# Minibinder substitutions against the endoribonuclease YbeY

The starting design was a helical minibinder of 92 residues, set against the endoribonuclease YbeY from Pseudomonadota mainly through its third helix. Every structure and every change in binding described here was computed, not measured.

Target sequence: MIQLDLINEVNLPAPDSAQFQNWLNQVAKKLNMTGDVCIKIVDEAESQELNKIYREQDKPTNVLSFPSEIPDFVESSHLGDLAICAPIVEQEAQEQNKNINDHWAHLTIHGCLHLLGYDHIEDTQAETMEALEIELLAELGIENPYLNNI

Starting design: MRSRRRRTAESARLRSSLVRLLRAALEHLRGSDPSSNFWAYFYLRQAARIAVYYFDRDDVDELRDMKEKLIGGRGREEVEYDLEKLLEELER

Here is the predicted structure of the unmutated complex.
Amino acid sequence: MIQLDLINEVNLPAPDSAQFQNWLNQVAKKLNMTGDVCIKIVDEAESQELNKIYREQDKPTNVLSFPSEIPDFVESSHLGDLAICAPIVEQEAQEQNKNINDHWAHLTIHGCLHLLGYDHIEDTQAETMEALEIELLAELGIENPYLNNI
Amino acid sequence: MRSRRRRTAESARLRSSLVRLLRAALEHLRGSDPSSNFWAYFYLRQAARIAVYYFDRDDVDELRDMKEKLIGGRGREEVEYDLEKLLEELER
């Protein structure tokens, strides 16, 4: 339902494309949609440069979402690209005592929802997006990631 | 001369969008920061998706080949040259 193009040029430890595909298919099924997405696995240096250019924040971050710039008059299913910083995902999973694959699933779904236009700027929007994330993760057998944020 | 273009008002908008995406990709190929290949690939992927509505299959395959060369990190100069030539043809 969502086709994946996975790029991991530096061979960082990360899920394989079948794992990413399973998580993206869950989003597609829940939202009754189709599309395609590119996920690039990046190191901290590339994440920092992307974040600096795109969000004006000179630091690495766990996931960045780059929505498609294809104009609306073109019938295209391309959602955009995600840049996921594998070292930061691993660090966060360790620090938060989360299963590494569960944390990857959460961040992948989170980034995908951003490409679809969800955000968490306002409290109401954040509650809507988080509720959807919790539902998607529960269908994957993954515990609510927001329960341990105390 | 080969017929590479559709003749509609939508075709003009498609051509303009292709030029914009391809030019953005070229500008990033000429850069040398750590994210240059990400951005070049980002814009080439999108250009290839639009190209199916504007070009014949041979030209679409050319764009896909450029994209694949960037993934491997080889052929960056070849891709830059080929992209410059394609833009010259589109802007002629």

At the beginning of helix 3, the binder's Phe38, Trp39 and Phe42 gathered around the target's Phe66, with the first two also touching the target's Leu50. Further along, the binder's Arg45 formed salt bridges with the target's Asp5, Asp36 and Asp81. The rest of helix 3, together with helix 2, held the target loop running from Ser68 to His78. Each mutant was made from the baseline, meaning the best design up to that point, and compared with it.

## The aromatic face of helix 3

As a variant of the starting design, the mutant with serine 35 to aspartate and phenylalanine 42 to histidine was predicted to be a far weaker binder. Ser35 had rested against the target's Glu49 and Leu50, and Phe42 against its Phe66, Glu69 and Asp81. The mutant could not be placed reliably on the target. An aspartate beside the target's Glu49 may have been repelled, though the two substitutions were not tested separately.

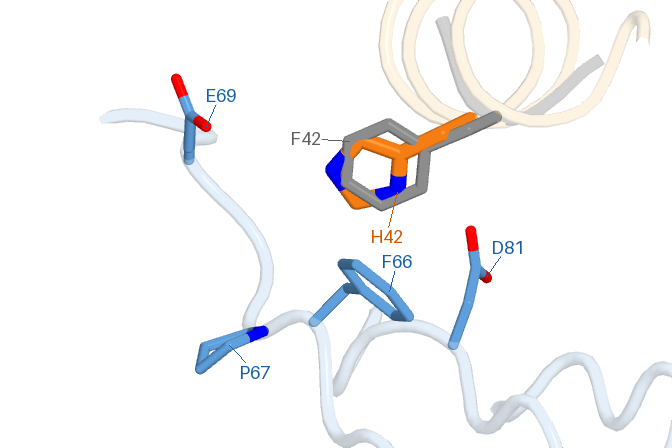
Phenylalanine 42 to histidine near the target's Phe66, Glu69 and Asp81, with the old side chain in gray, the new one in orange and target residues in blue. Here and below, any dashes link polar atoms that lie close in one sampled model; the description keeps to bonds found in a majority of the models.

With proline 34 to isoleucine and tryptophan 39 to phenylalanine, the predicted association with the target improved. Position 34, in the loop before helix 3, moved its contact from the target's Glu49 to Glu46. Phe39 kept the target's Leu50 and Phe66 but touched Ile53 in place of Tyr54, while the binder's Phe38 reached the target's Ala83. A smaller ring or a less constrained loop may have let the helix settle more closely. This mutant became the baseline.

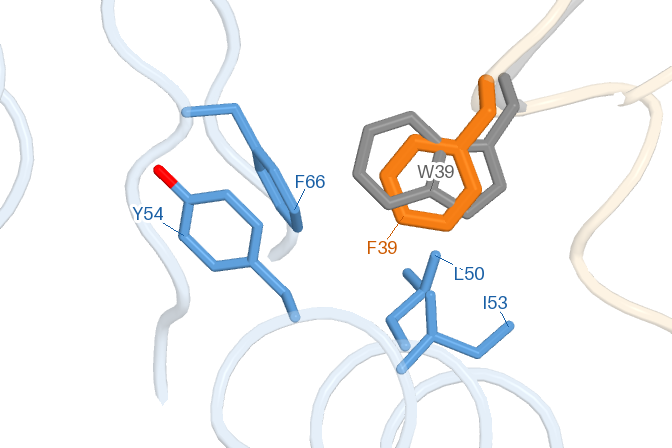
Tryptophan 39 to phenylalanine among the target's Leu50, Ile53, Tyr54 and Phe66.

Leucine 14 to lysine with phenylalanine 38 to leucine greatly weakened predicted affinity. Leu14, on helix 2, had lain against the target's Phe73, and Phe38 had spanned its Lys40, Leu50, Phe66 and Ala83. No dependable complex emerged. Either a charge at a nonpolar contact or the loss of a broad, flat ring could have been responsible.

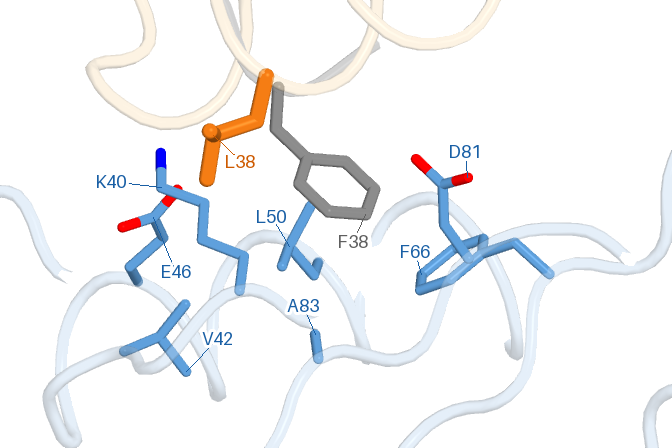
Phenylalanine 38 to leucine, overlaid on the baseline pose, with the target's Lys40, Leu50, Phe66 and Ala83.

We estimated computationally that phenylalanine 39 to methionine with glutamine 46 to lysine sharply diminished binding. Phe39 had covered the target's Leu50, Ile53 and Phe66. Gln46 had hydrogen bonded to the target's Ser68 and to the backbone of its Glu69 and Ile70. The mutant's position was uncertain. Methionine lacks a rigid ring, and lysine cannot both donate and accept hydrogen bonds as an amide does, so both sites may have suffered.

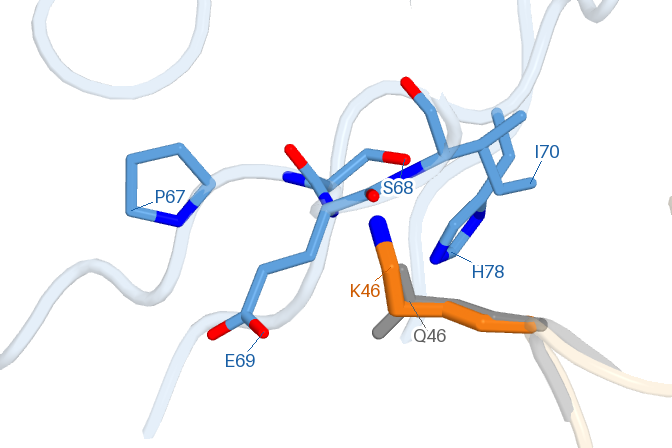
Glutamine 46 to lysine, overlaid on the baseline pose, beside the target's Ser68, Glu69, Ile70 and His78.

Isoleucine 34 to leucine, phenylalanine 38 to leucine, phenylalanine 39 to tyrosine and arginine 45 to glutamine together probably left the binder holding the target far less tightly. Ile34 had touched the target's Glu46, both rings had met its Leu50 and Phe66, and Arg45 had paired with its aspartates. No convincing pose remained. Neutral glutamine cannot form salt bridges, but with the aromatic face also altered, the cause could not be singled out.

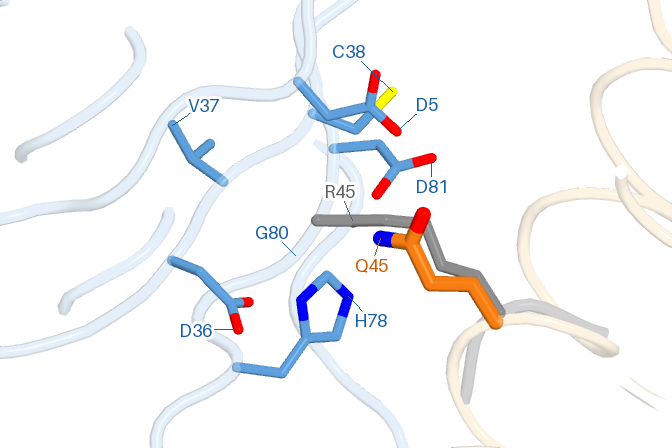
Arginine 45 to glutamine, overlaid on the baseline pose, facing the target's Asp5, Asp36, His78 and Asp81.

## Helix 2 and the surroundings of the aromatic face

The mutant with arginine 13 to isoleucine and leucine 14 to glutamine probably bound the target much worse. Both original side chains had leaned on the target's Phe73, and the mutant found no clear place on the target. As with the earlier lysine, a polar residue at 14 may have suited this greasy loop poorly, although neither was tried alone.

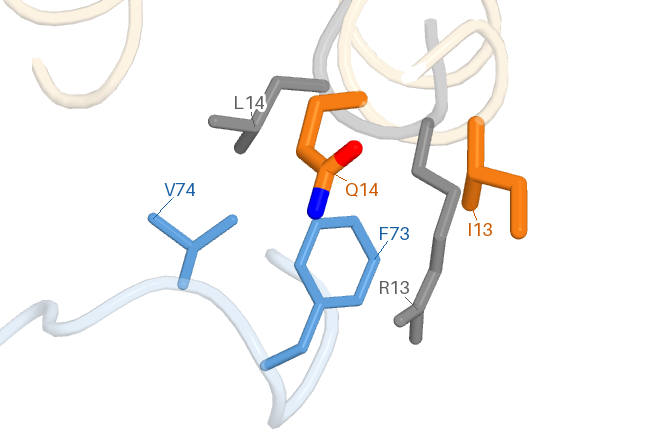
Arginine 13 to isoleucine and leucine 14 to glutamine, overlaid on the baseline pose, by the target's Phe73 and Val74.

As a variant of the baseline, the design with phenylalanine 38 to tyrosine and phenylalanine 42 to aspartate was a much weaker binder in the prediction. Both rings had touched the target's Phe66, and Phe42 also its Asp81. The mutant gave no trustworthy pose. Aspartate would remove packing surface and bring a negative charge toward the target's Asp81, while tyrosine would need room for its hydroxyl.

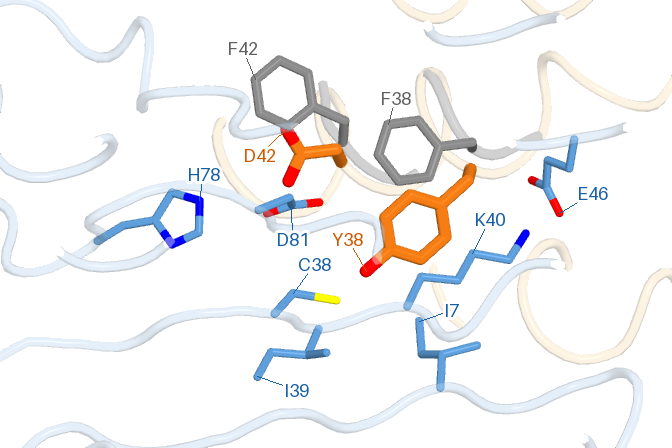
Phenylalanine 38 to tyrosine and phenylalanine 42 to aspartate, overlaid on the baseline pose, near the target's Cys38, Lys40 and Asp81.

With phenylalanine 38 to tyrosine and isoleucine 71 to valine, the modelled association deteriorated severely. Ile71, on helix 4, had only grazed the target's Glu9, whereas Phe38 sat among its Lys40, Leu50, Phe66 and Ala83. The mutant's placement was again unresolved. Since valine was a mild change at the margin, the hydroxyl at 38 was the likelier cause, though this remained an inference.

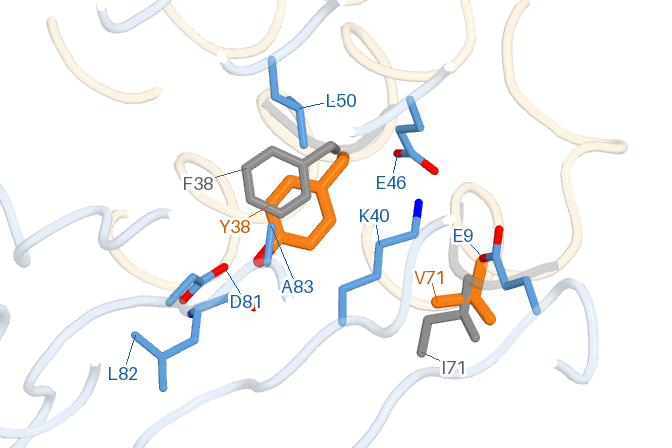
Phenylalanine 38 to tyrosine and isoleucine 71 to valine, overlaid on the baseline pose, with the target's Glu9, Lys40, Leu50 and Ala83.

Combining aspartate 33 to glutamate, phenylalanine 42 to aspartate, tyrosine 53 to alanine and isoleucine 71 to leucine cut predicted affinity steeply. No reliable complex was found. The substitutions at 33 and 71, near the target's Glu49 and Glu9 respectively, were conservative. More plausible causes were the acid at 42, facing the target's Asp81, and the removal of Tyr53, which had touched the target's Val74 and hydrogen bonded to its Glu75 backbone.

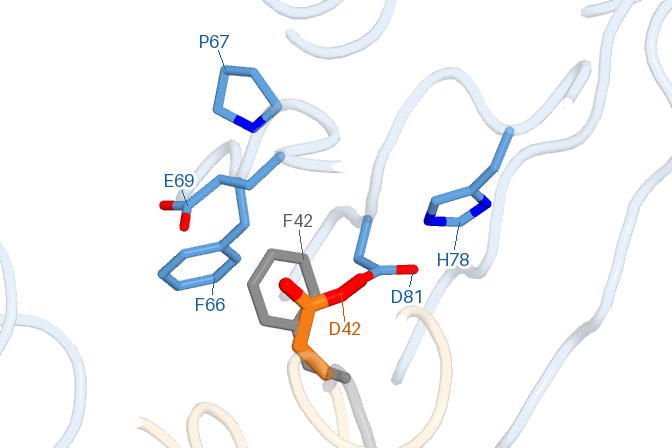
Phenylalanine 42 to aspartate near the target's Phe66, Glu69 and Asp81.

Our calculations indicated that aspartate 33 to proline with phenylalanine 39 to histidine strongly diminished binding. Asp33 had sat close to the like charge of the target's Glu49, and Phe39 on its nonpolar patch. The mutant had no well-defined pose. Any relief from removing the acid may have been outweighed by a stiffened loop, or by a polar ring against the target's Leu50, Ile53 and Phe66.

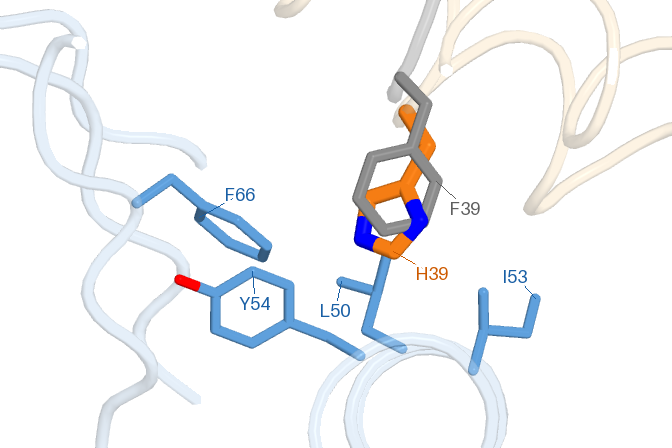
Phenylalanine 39 to histidine among the target's Leu50, Ile53, Tyr54 and Phe66.

## The acidic patch around the target's Asp81

Arginine 49 to lysine with leucine 70 to histidine probably left the binder holding the target about as tightly. Lys49 kept the salt bridge to the target's Asp36 and the contact with its Ile70, and also touched its His78. On helix 4, His70 lost the faint contact Leu70 had made with the target's Glu9. The binder's Arg45 gave up its bonds to the target's Asp36 and His78. Lysine seemed an adequate stand-in, but the baseline was kept.

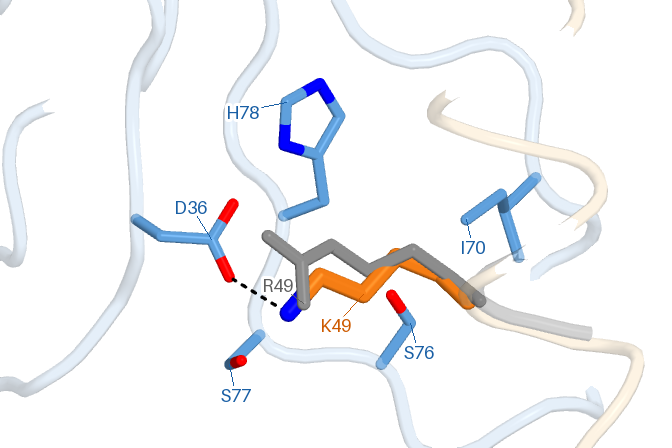
Arginine 49 to lysine beside the target's Asp36, Ile70 and His78.

The mutant with tyrosine 41 to phenylalanine and phenylalanine 42 to arginine probably bound the target better. Phe41 stayed on the target's Ile7 but lost the hydrogen bond to its Asp5, and the binder's Arg45 lost one to the target's His78. Arg42 still lay against the target's Phe66, while adding salt bridges to its Glu69 and Asp81 and hydrogen bonds to the backbone of its Phe66 and Pro67. A long, positive side chain plausibly suited this partly nonpolar, partly acidic site, though its share of the gain was not isolated. Both substitutions entered the baseline.

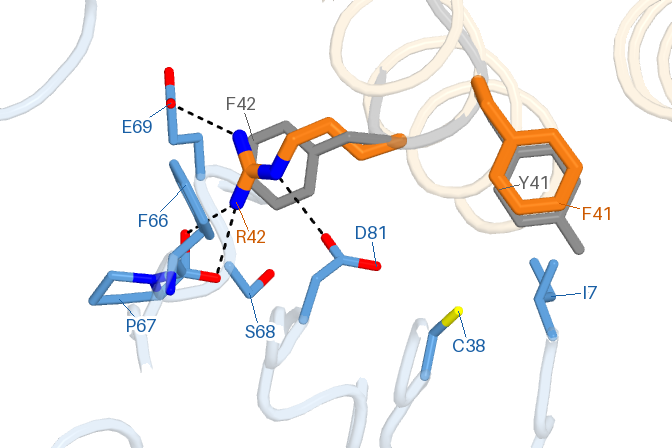
Tyrosine 41 to phenylalanine and phenylalanine 42 to arginine with the target's Ile7, Phe66, Pro67, Glu69 and Asp81.

Relative to this baseline, the mutant with arginine 42 to histidine and tyrosine 53 to valine was predicted to be a weaker binder. His42 touched the target's Phe66 and hydrogen bonded to its Asp81, but arginine's salt bridges and backbone bonds were gone. Val53 scarcely reached the target's Val74 and Glu75, and the binder's Tyr43 stopped packing against the target's Glu69. Shortening either side chain could have caused the decline.

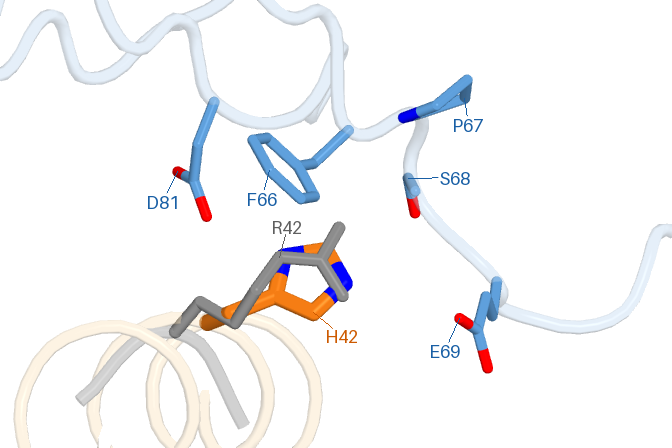
Arginine 42 to histidine near the target's Phe66, Pro67, Glu69 and Asp81.

With serine 17 to valine, arginine 42 to histidine, arginine 49 to serine and isoleucine 71 to lysine, the computed association improved. Val17 added the target's Phe73 to the existing contact with its Pro71, and the binder's Leu14 shifted to the target's Val74. His42 again met the target's Phe66 and Asp81. Ser49 exchanged the salt bridge with the target's Asp36 for a hydrogen bond to its Ser76. Lys71 reached from helix 4 to pair with the target's Asp5 and touch its Ile7.

No one substitution could be credited, and all four entered the baseline. Histidine at 42 was evidently workable here, which cast more suspicion on Asp35 and Val53 in the earlier histidine mutants.

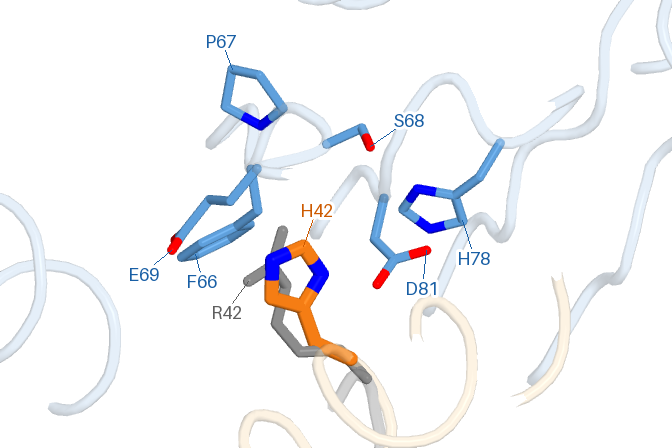
Arginine 42 to histidine with the target's Phe66, Glu69, His78 and Asp81.

## Charged residues at the rim and center

Aspartate 33 to alanine with glutamate 68 to serine left predicted affinity essentially as it was. Ala33 still touched the target's Glu49, now without a like charge, and the binder's Ser35 backbone gained a hydrogen bond to that glutamate. Position 68, on helix 4, made no lasting target contact in either form. The repulsion at 33 may have been too exposed to water to matter, and the baseline stayed unchanged.

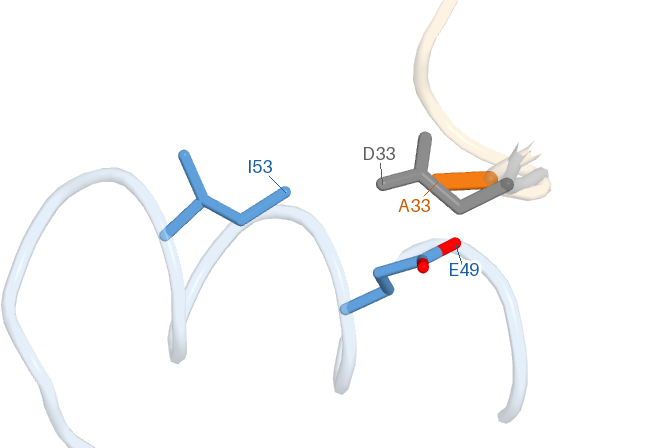
Aspartate 33 to alanine beside the target's Glu49 and Ile53.

By our computed estimate, arginine 13 to alanine with arginine 45 to aspartate diminished binding. Ala13 still touched the target's Phe73. Asp45 kept a hydrogen bond to the target's His78 but lost the contacts with its Cys38 and Gly80, and the salt bridge to its Asp81 became a meeting of like charges. The binder's Glu68 also came near the target's Asp5, and its Tyr53 slipped off the target's Val74. The charge reversal was the likelier cause, and neither substitution was kept.

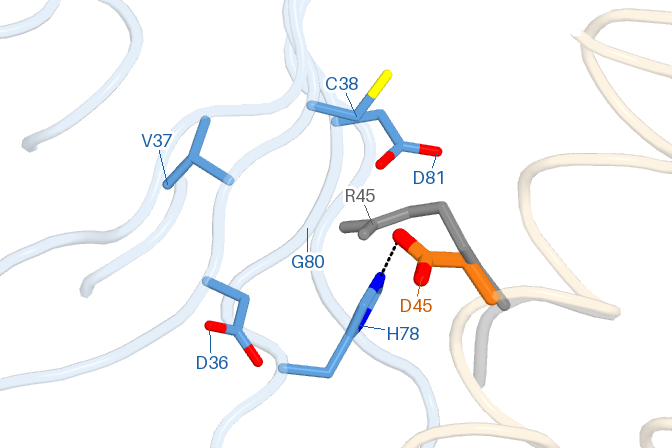
Arginine 45 to aspartate facing the target's Cys38, His78, Gly80 and Asp81.

## The resulting interface

The best design overall carried Val17, Ile34, Phe39, Phe41, His42, Ser49 and Lys71. It was predicted to bind far better than the starting design, and its modelled interface was well defined.

Final design: MRSRRRRTAESARLRSVLVRLLRAALEHLRGSDISSNFFAFHYLRQAASIAVYYFDRDDVDELRDMKEKLKGGRGREEVEYDLEKLLEELER

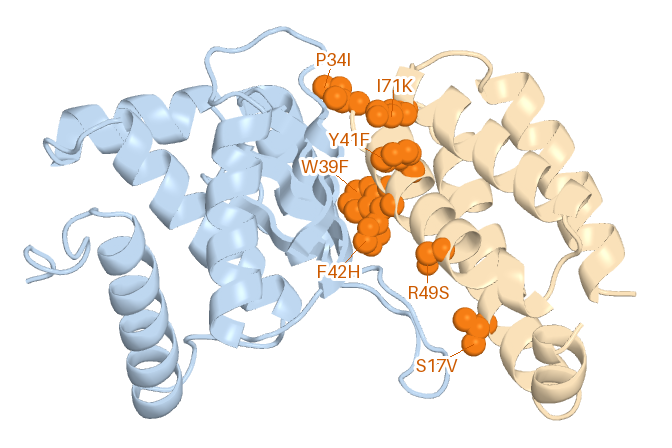
The whole final complex, with the target in pale blue, the binder in pale orange and side chains that differ from the start as orange spheres.

Because substitutions always came in groups, the preferences at single positions were inferred. The predictions favored phenylalanine at binder positions 38 and 39, against the target's Leu50 and Phe66. Every mutant with leucine or tyrosine at 38, or methionine, tyrosine or histidine at 39, fared much worse. Facing the target's acidic surface, they favored arginine at 45, lysine at 71, and arginine or histidine at 42, able both to pack against the target's Phe66 and to bond with its Asp81.

Along the target's long loop, the favored design had nonpolar residues at 14 and 17, with glutamine at 46 and tyrosine at 53 bonding to the target's backbone. Positions 33, 49, 68 and 70 appeared more tolerant. The predictions argued for avoiding aspartate at 35, 42 and 45, polar residues at 14, and small side chains at 53.